The starting design is a nanobody modelled against a largely helical patch of its target, phosphoglycerate kinase.

Target sequence: MGLDMYAYRLKAAEGYSLPNTDVKFDLHEHDQFHYWRKHHDLHGWMRKVYECKGGTGPDFNCNSVRLEEEDLDALQVAILERQLPQTQGFFFGSNEPDDESDSDDLKFIQAARDAIREGYAVYYDSWW

Starting binder: QVQLQESGGGLVQAGGSLRLSCAASGSLSSNVVVGWYRQAPGKQREFVAISHYDMIYYAGSVKGRFTISRDNAKNTVYLQMNSLEPEDTAVYYCNVIRRSETYWGQGTQVTVSA

Predicted structure:
Amino acid sequence: MGLDMYAYRLKAAEGYSLPNTDVKFDLHEHDQFHYWRKHHDLHGWMRKVYECKGGTGPDFNCNSVRLEEEDLDALQVAILERQLPQTQGFFFGSNEPDDESDSDDLKFIQAARDAIREGYAVYYDSWW
Amino acid sequence: QVQLQESGGGLVQAGGSLRLSCAASGSLSSNVVVGWYRQAPGKQREFVAISHYDMIYYAGSVKGRFTISRDNAKNTVYLQMNSLEPEDTAVYYCNVIRRSETYWGQGTQVTVSA
């Protein structure tokens, strides 16, 4: 068991606006363009964005959140400045980001920006 | 395109306070990324603070002493700097990030005397 994390892209039917949180349709039927497993710092960041956008899911499990370019801009700064939530102090040790994790997250950010600029909505979802 | 103009810098004694302002030419929604950076003579620009929605992050060296805030109705970003130390002496820049592009102000000098 563990945290699985997904990014999806999709286009709304003409004339429909897509919700910011907790879509009612099955995201797994849409184009999955990124996957992470057990990236808890990123999941914590996504939870904060979800809550800022009005999300009320108590566990942030199977709760989707829409990411827009401004969110991706903030995420990029958070990664580059080492500002993602950290677990230091809870366990008398440190979780240090590594270059491979940062590189994967930056790859996601670029793919998500490309999708948004092509007219897609981008959603993060997870389950654990 | 966003134009930014900082103000509020000056000379202050150690332990003192200053409040920097940054006027933006465009609309600032709560989701727009705004931040403060600083550059001391002979050093690289370093991160000070960032705000995105209610998500606020500080460099460790200023956490607890500096507060970023914004008034979106006035399109203005603030940096309240308390308990200033000589090591805080730098040119302070505000920035806004829009569509992957970073827009900078011209900077305002802060000098903290011992």

Every structure here, like every gain, loss or tie, is a computed estimate rather than a measurement. Numbering is sequential along each chain, without an antibody scheme.

The binder's CDR2 loop lies across target Trp45, Lys48, Val49, Cys52 and Asp71. CDR1 meets target Glu70, Asp73 and Ala74, while CDR3 reaches Glu69, Asp73, Arg113 and Arg117. The framework rests on target Val77, Glu81 and Gln83. This design is the first baseline, the best so far, on which mutations are made. Each contact below names the binder residue first and its target partners after.

## Trial 1

His52 hydrogen-bonds to Asp71, and Ser100 to Arg113 and Arg117. Do H52F and S100G hurt binding? No, predicted binding is essentially unchanged, and the baseline stays. Those bonds disappear, but Phe52 lies against Glu70, Asp71 and Ala74, which may compensate.

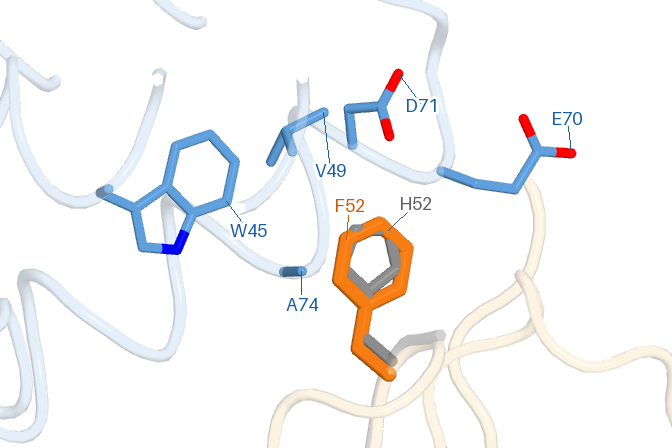
H52F near target Glu70, Asp71 and Ala74, with the old side chain gray, the new orange and the target blue. These views use one predicted model apiece and draw its polar contacts as dashes; the text follows the consensus of the predictions, so the two can differ.

## Trial 2

Met55 covers Trp45, Lys48, Val49 and Cys52, Arg98 grazes Asp73, and Arg99 forms a salt bridge with Glu69. Do M55L, R98T and R99K gain or lose affinity? They lose predicted affinity. The binder shifts, Leu55 keeps only Lys48, and Lys99 lacks the salt bridge. Either loss could contribute.

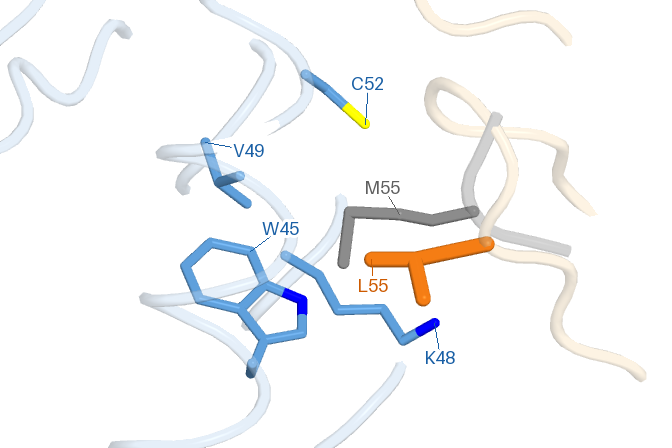
M55L beside target Trp45, Lys48, Val49 and Cys52.

## Trial 3

Tyr57 touches Gln83, while Arg99 pairs with Glu69 but sits near the positive Arg117. If only improvements count, do Y57L and R99Y qualify? They do: predicted binding rises, making this the baseline. Leu57 adds Ala78, and Tyr99 rests on Glu69, keeping the backbone hydrogen bonds to Asp73 and Arg117. Added nonpolar contact and reduced charge repulsion may both help.

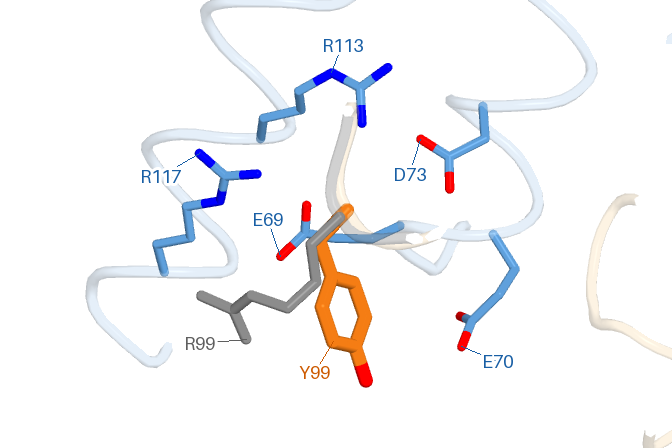
R99Y among target Glu69, Asp73 and Arg117.

## Trial 4

Ile50 touches Val77, His52 bonds to Asp71, and Tyr99 meets Glu69, Asp73 and Arg117. Are I50T, H52R and Y99Q bad news? Yes, predicted binding falls sharply. Arg52 gains a salt bridge to Asp71, but Thr50 and Gln99 hardly reach their partners. The charge pair apparently cannot replace the lost packing and backbone bonds.

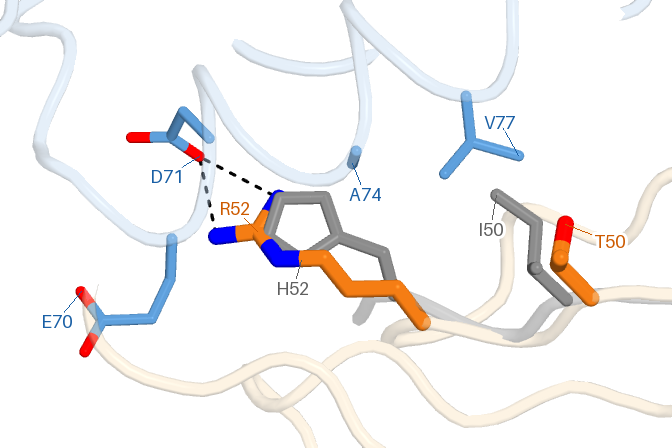
H52R and I50T with target Asp71, Ala74 and Val77.

## Trial 5

His52 contacts Glu70, Asp71 and Ala74, and Ile97 leans on Asp73. Do H52Y and I97L hurt binding? Yes, the prediction is weaker. Tyr52 trades Glu70 for Trp45 and still bonds to Asp71, while Leu97 keeps Asp73. Lost contacts at binder Asn31, Val33 and Phe47 may matter, but neither mutation can be singled out.

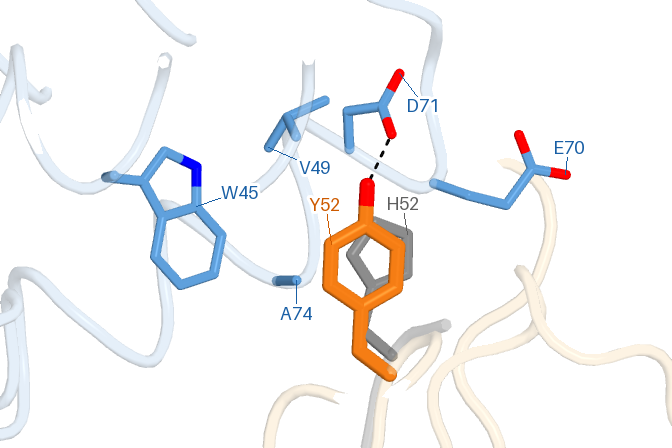
H52Y beside target Trp45, Glu70 and Asp71.

## Trial 6

Leu57 touches Ala78 and Gln83, Tyr58 skims Gln83, and Ser100 bonds to Asp73 and Arg117. Does affinity rise or fall with L57P, Y58R and S100R? It is predicted to fall. Pro57 loses Ala78, and Arg58 stays peripheral. Arg100 pairs with Glu69 but approaches Arg113 and Arg117, which probably repel it.

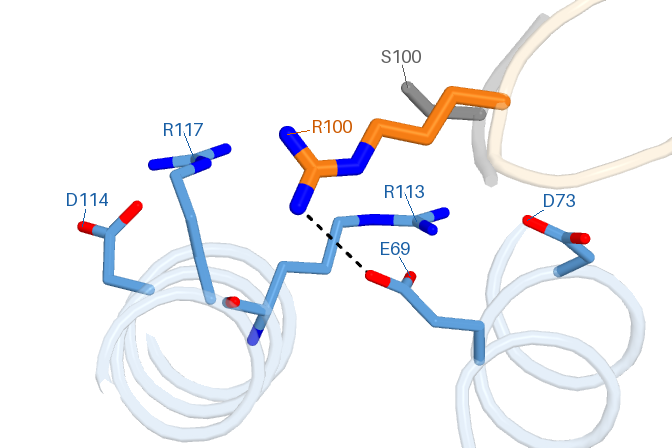
S100R among target Glu69, Arg113 and Arg117.

## Trial 7

His52 bonds to Asp71, and Met55 covers the patch around Trp45 and Val49. Do H52Y and M55I earn a place as an improvement? No, computed binding is about level, so the baseline stays. Tyr52 keeps the bond and reaches Trp45, while Ile55 gives up Val49, possibly an even trade.

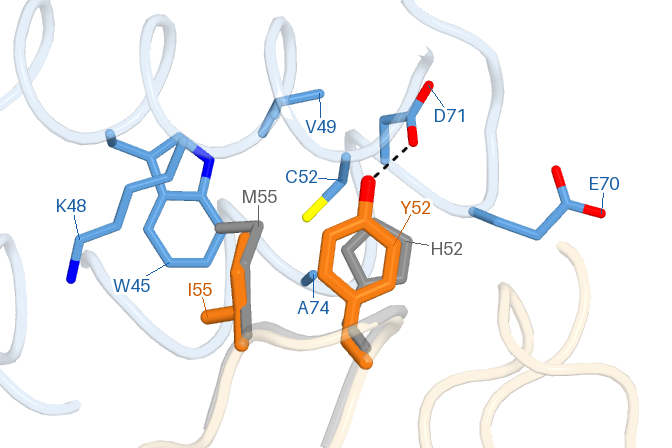
H52Y and M55I with target Trp45, Val49 and Asp71.

## Trial 8

Val33 sits against Asp73 and Ala74, and His52 against Glu70, Asp71 and Ala74. Do V33W and H52V spell trouble? Yes, predicted binding is far weaker. The binder cannot be placed reliably, so contacts offer no explanation. Tryptophan may simply be too large for the space valine occupies.

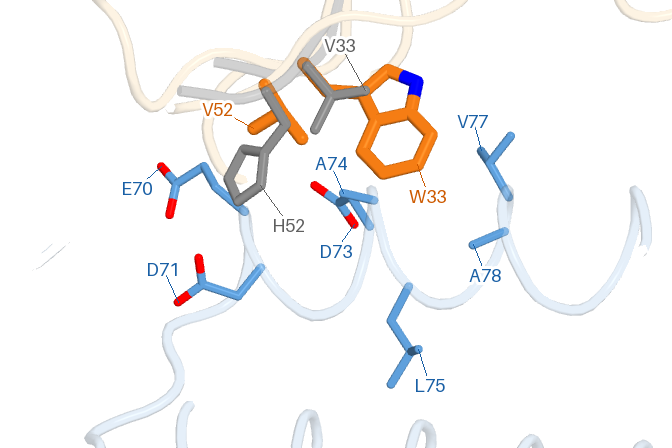
V33W and H52V laid onto the baseline pose, near target Asp71, Asp73 and Ala74.

## Trial 9

Tyr53 lies on target Cys52 and Lys53, while Asp54 just brushes that cysteine. Do Y53R and D54L harm binding? Yes, modelled binding drops. Leu54 adds little. Arg53 forms salt bridges with Glu68 and Asp71, but losing the ring's packing and placing a positive charge near target Lys53 may outweigh them.

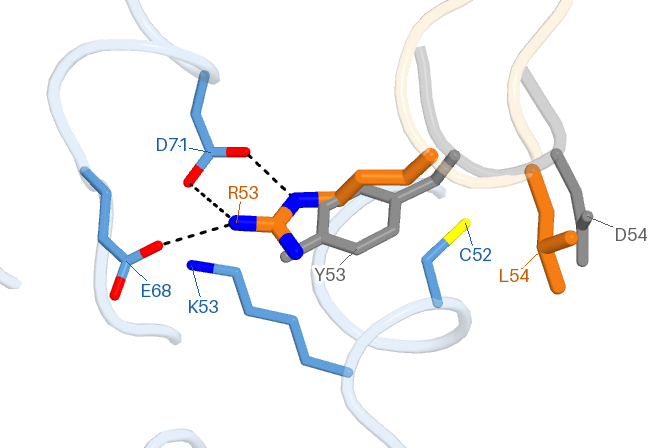
Y53R and D54L with target Cys52, Lys53, Glu68 and Asp71.

## Trial 10

Asn31 touches Glu70, Leu57 meets Ala78 and Gln83, and Tyr99 holds Glu69, Asp73 and Arg117. Is affinity gained or lost with N31L, L57Y and Y99L? Much of the predicted affinity is lost. Tyr57 hydrogen-bonds to Trp45, but Leu31 has no lasting contact and Leu99 loses the backbone bonds, suggesting that CDR1 and CDR3 both loosen.

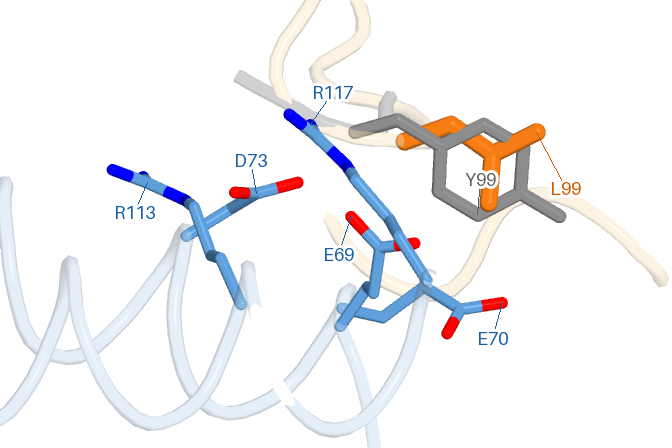
Y99L beside target Glu69, Asp73 and Arg117.

## Trial 11

Val33 contacts Asp73 and Ala74, Tyr53 contacts Cys52 and Lys53, and Leu57 contacts Ala78 and Gln83. With room only for better binders, do V33M, Y53R and L57I make the cut? No, predicted binding plunges. No trustworthy arrangement of the complex emerges, leaving the cause unresolved.

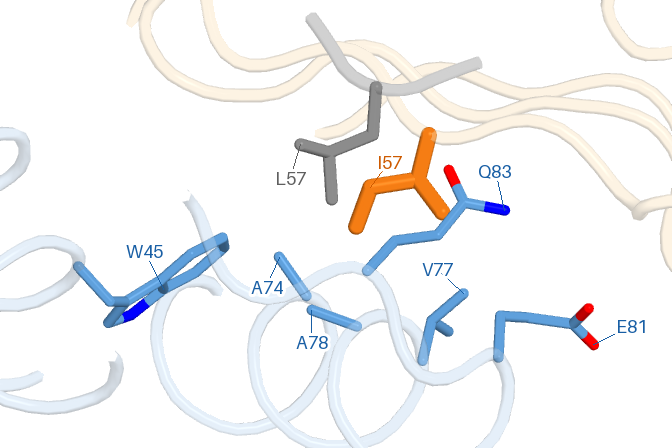
L57I near target Trp45, Ala78 and Gln83.

## Trial 12

Ile50 rests on Val77, and Asp54 grazes Cys52. Are I50V and D54N bad news? The prediction is neither good nor bad, and the baseline stays. Val50 still reaches Val77, although binder Phe47 no longer does, and Asn54 remains marginal. A smaller nonpolar side chain seems tolerable at binder position 50.

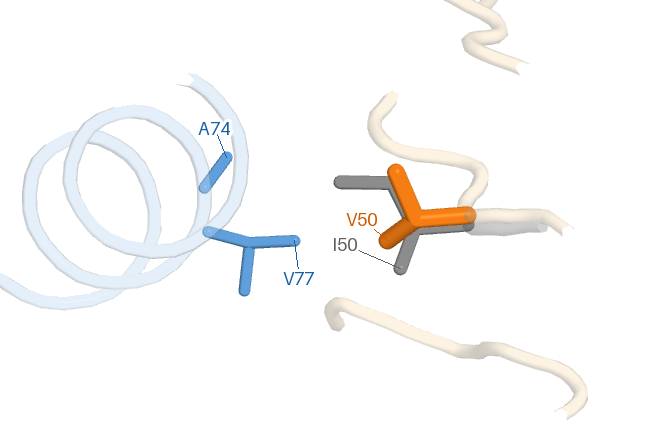
I50V beside target Ala74 and Val77.

## Trial 13

His52 bonds to Asp71, while Asp54 scarcely meets the target. Do H52N and D54I hurt binding? Yes, computed binding declines. Ile54 settles against Trp45, Lys48, Val49 and Asp71, but Asn52 loses the bond and Met55 loses Trp45. The new packing may come at its neighbours' expense.

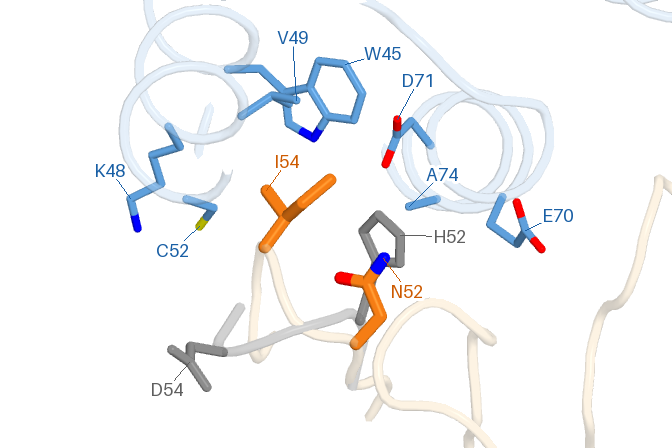
D54I and H52N near target Trp45, Val49 and Asp71, with the old binder laid onto the new pose.

## Trial 14

His52 bonds to Asp71, Ile56 has no consistent partner, and Ser100 meets Asp73, Arg113 and Arg117. Do H52Y, I56L and S100G gain or lose affinity? They gain predicted affinity, and all enter the baseline. Tyr52 adds Trp45 while keeping the Asp71 bond, Leu56 stays out of steady contact, and Gly100 retains the backbone bond to Asp73. Tyrosine's reach may help, but it brings no gain in trials 5 and 7, so the combination seems to matter.

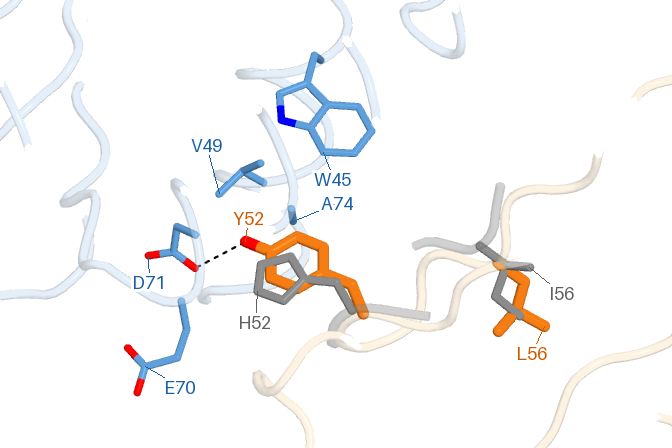
H52Y and I56L with target Trp45, Asp71 and Ala74.

## Trial 15

Tyr52 bonds to Asp71, Met55 covers Trp45, Lys48 and Cys52, and Leu57 now touches Trp45. Do Y52W, M55V and L57Y qualify as an improvement? No, predicted binding drops steeply. Trp52 adds Val49 but loses the bond, Val55 merely brushes Cys52, and Tyr57 meets Ala78 and Gln83. Valine may be too short to cover its patch.

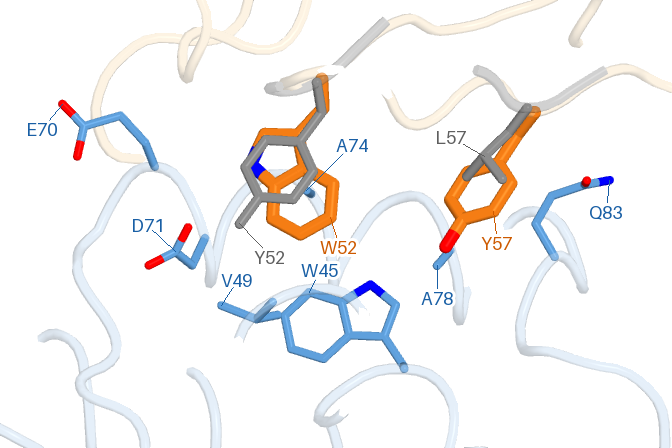
Y52W and L57Y with target Trp45, Asp71, Ala78 and Gln83.

## Trial 16

Met55 lies on Trp45, Lys48 and Cys52, and Tyr99 on Glu69 and Glu70. Are M55F and Y99F bad news? Yes, binding is expected to weaken. Phe55 adds Val49, while Phe99 keeps the backbone bonds but loses Glu70. The missing hydroxyl or a rigid ring at binder position 55 could be responsible, but the contacts do not settle it.

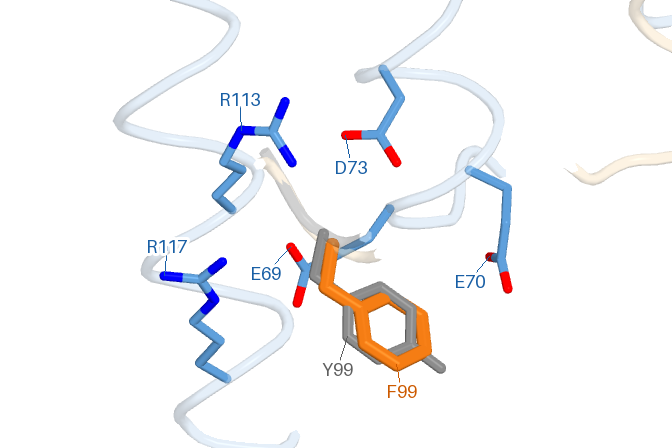
Y99F beside target Glu69, Glu70, Asp73 and Arg117.

## Trial 17

Val33 touches Asp73 and Ala74, and Met55 touches Trp45, Lys48 and Cys52. Do V33T and M55I hurt binding? No, they help in the prediction and join the baseline. Ile55 keeps the same partners, while Thr33 makes only light contact. Elsewhere Tyr52 gains Val49, Leu57 regains Ala78, and Tyr99 hydrogen-bonds to Glu70, so the benefit may come from better seating overall.

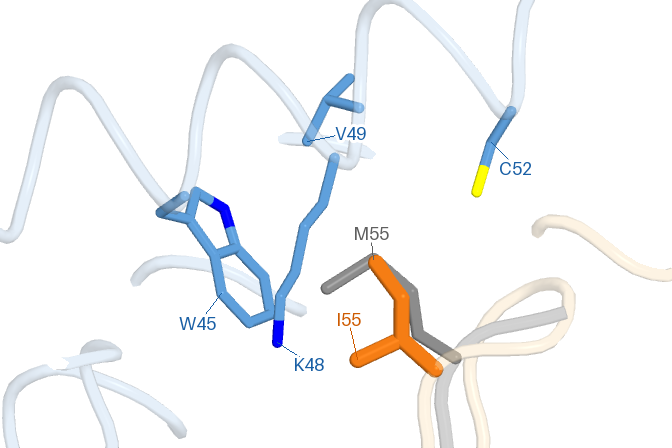
M55I against target Trp45, Lys48 and Cys52.

## Trial 18

Ile55 covers Trp45, Lys48 and Cys52, and Gly100 bonds through its backbone to Asp73. Does affinity rise or fall with I55Y and G100Y? Predicted affinity falls a long way. Tyr55 loses Cys52, and Tyr100 reaches Glu69 and Arg113 but gives up the Asp73 bond. Binder Phe47, Tyr53 and Leu57 also lose contacts, suggesting that the added bulk unsettles the interface.

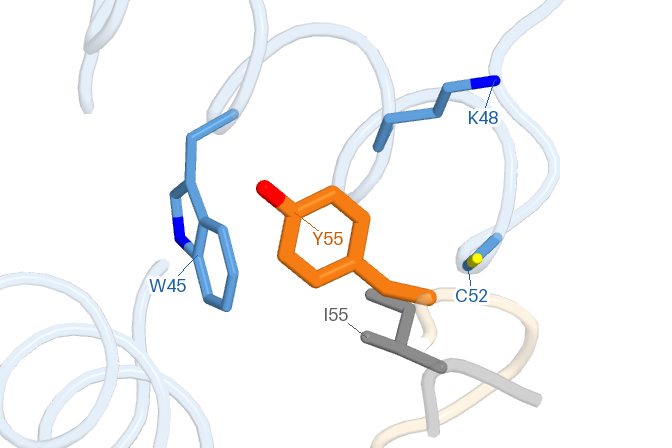
I55Y beside target Trp45, Lys48 and Cys52.

## The resulting design

The best design comes from trial 17. It carries V33T, H52Y, M55I, I56L, Y57L, R99Y and S100G, has a confidently modelled interface, and is predicted to bind far better than the start.

Final binder: QVQLQESGGGLVQAGGSLRLSCAASGSLSSNVTVGWYRQAPGKQREFVAISYYDILLYAGSVKGRFTISRDNAKNTVYLQMNSLEPEDTAVYYCNVIRYGETYWGQGTQVTVSA

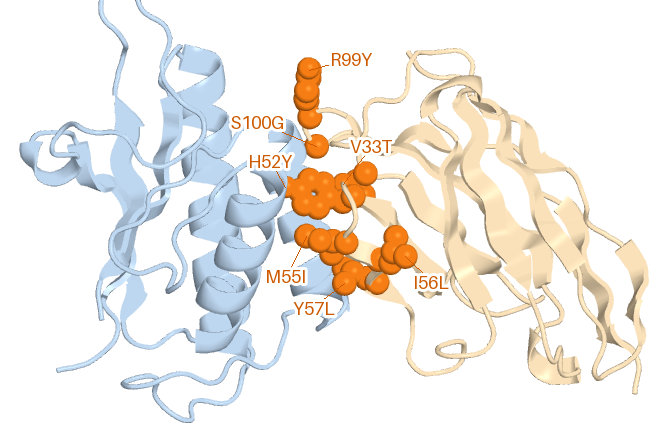
The final complex, with the target pale blue, the binder pale orange and side chains that differ from the start as orange spheres.

Because the mutations come in groups, preferences at single positions remain inferences. In the binder's CDR2, the predictions favor Tyr52, whose ring reaches target Trp45 and Val49 while it hydrogen-bonds to Asp71. They also favor keeping binder Tyr53 against target Cys52 and Lys53. Medium-sized nonpolar side chains suit the nearby binder positions: isoleucine or methionine at 55, leucine at 57, and isoleucine or valine at 50. Framework Phe47 extends this surface to target Glu81 and Gln83.

In CDR3, the predictions favor uncharged residues facing the target's mixed charges. Binder Tyr99 lies on target Glu69 and Glu70, with backbone bonds to Asp73 and Arg117, and a small residue at binder position 100 preserves its own backbone bond to Asp73.

The predictions disfavor variants with large side chains at binder positions 33 or 100, rings or valine at 55, or glutamine or leucine at 99. Variants with arginine at 52, 53 or 100 are all predicted to bind more weakly despite new salt bridges, so the safer course is to preserve close packing and backbone hydrogen bonds.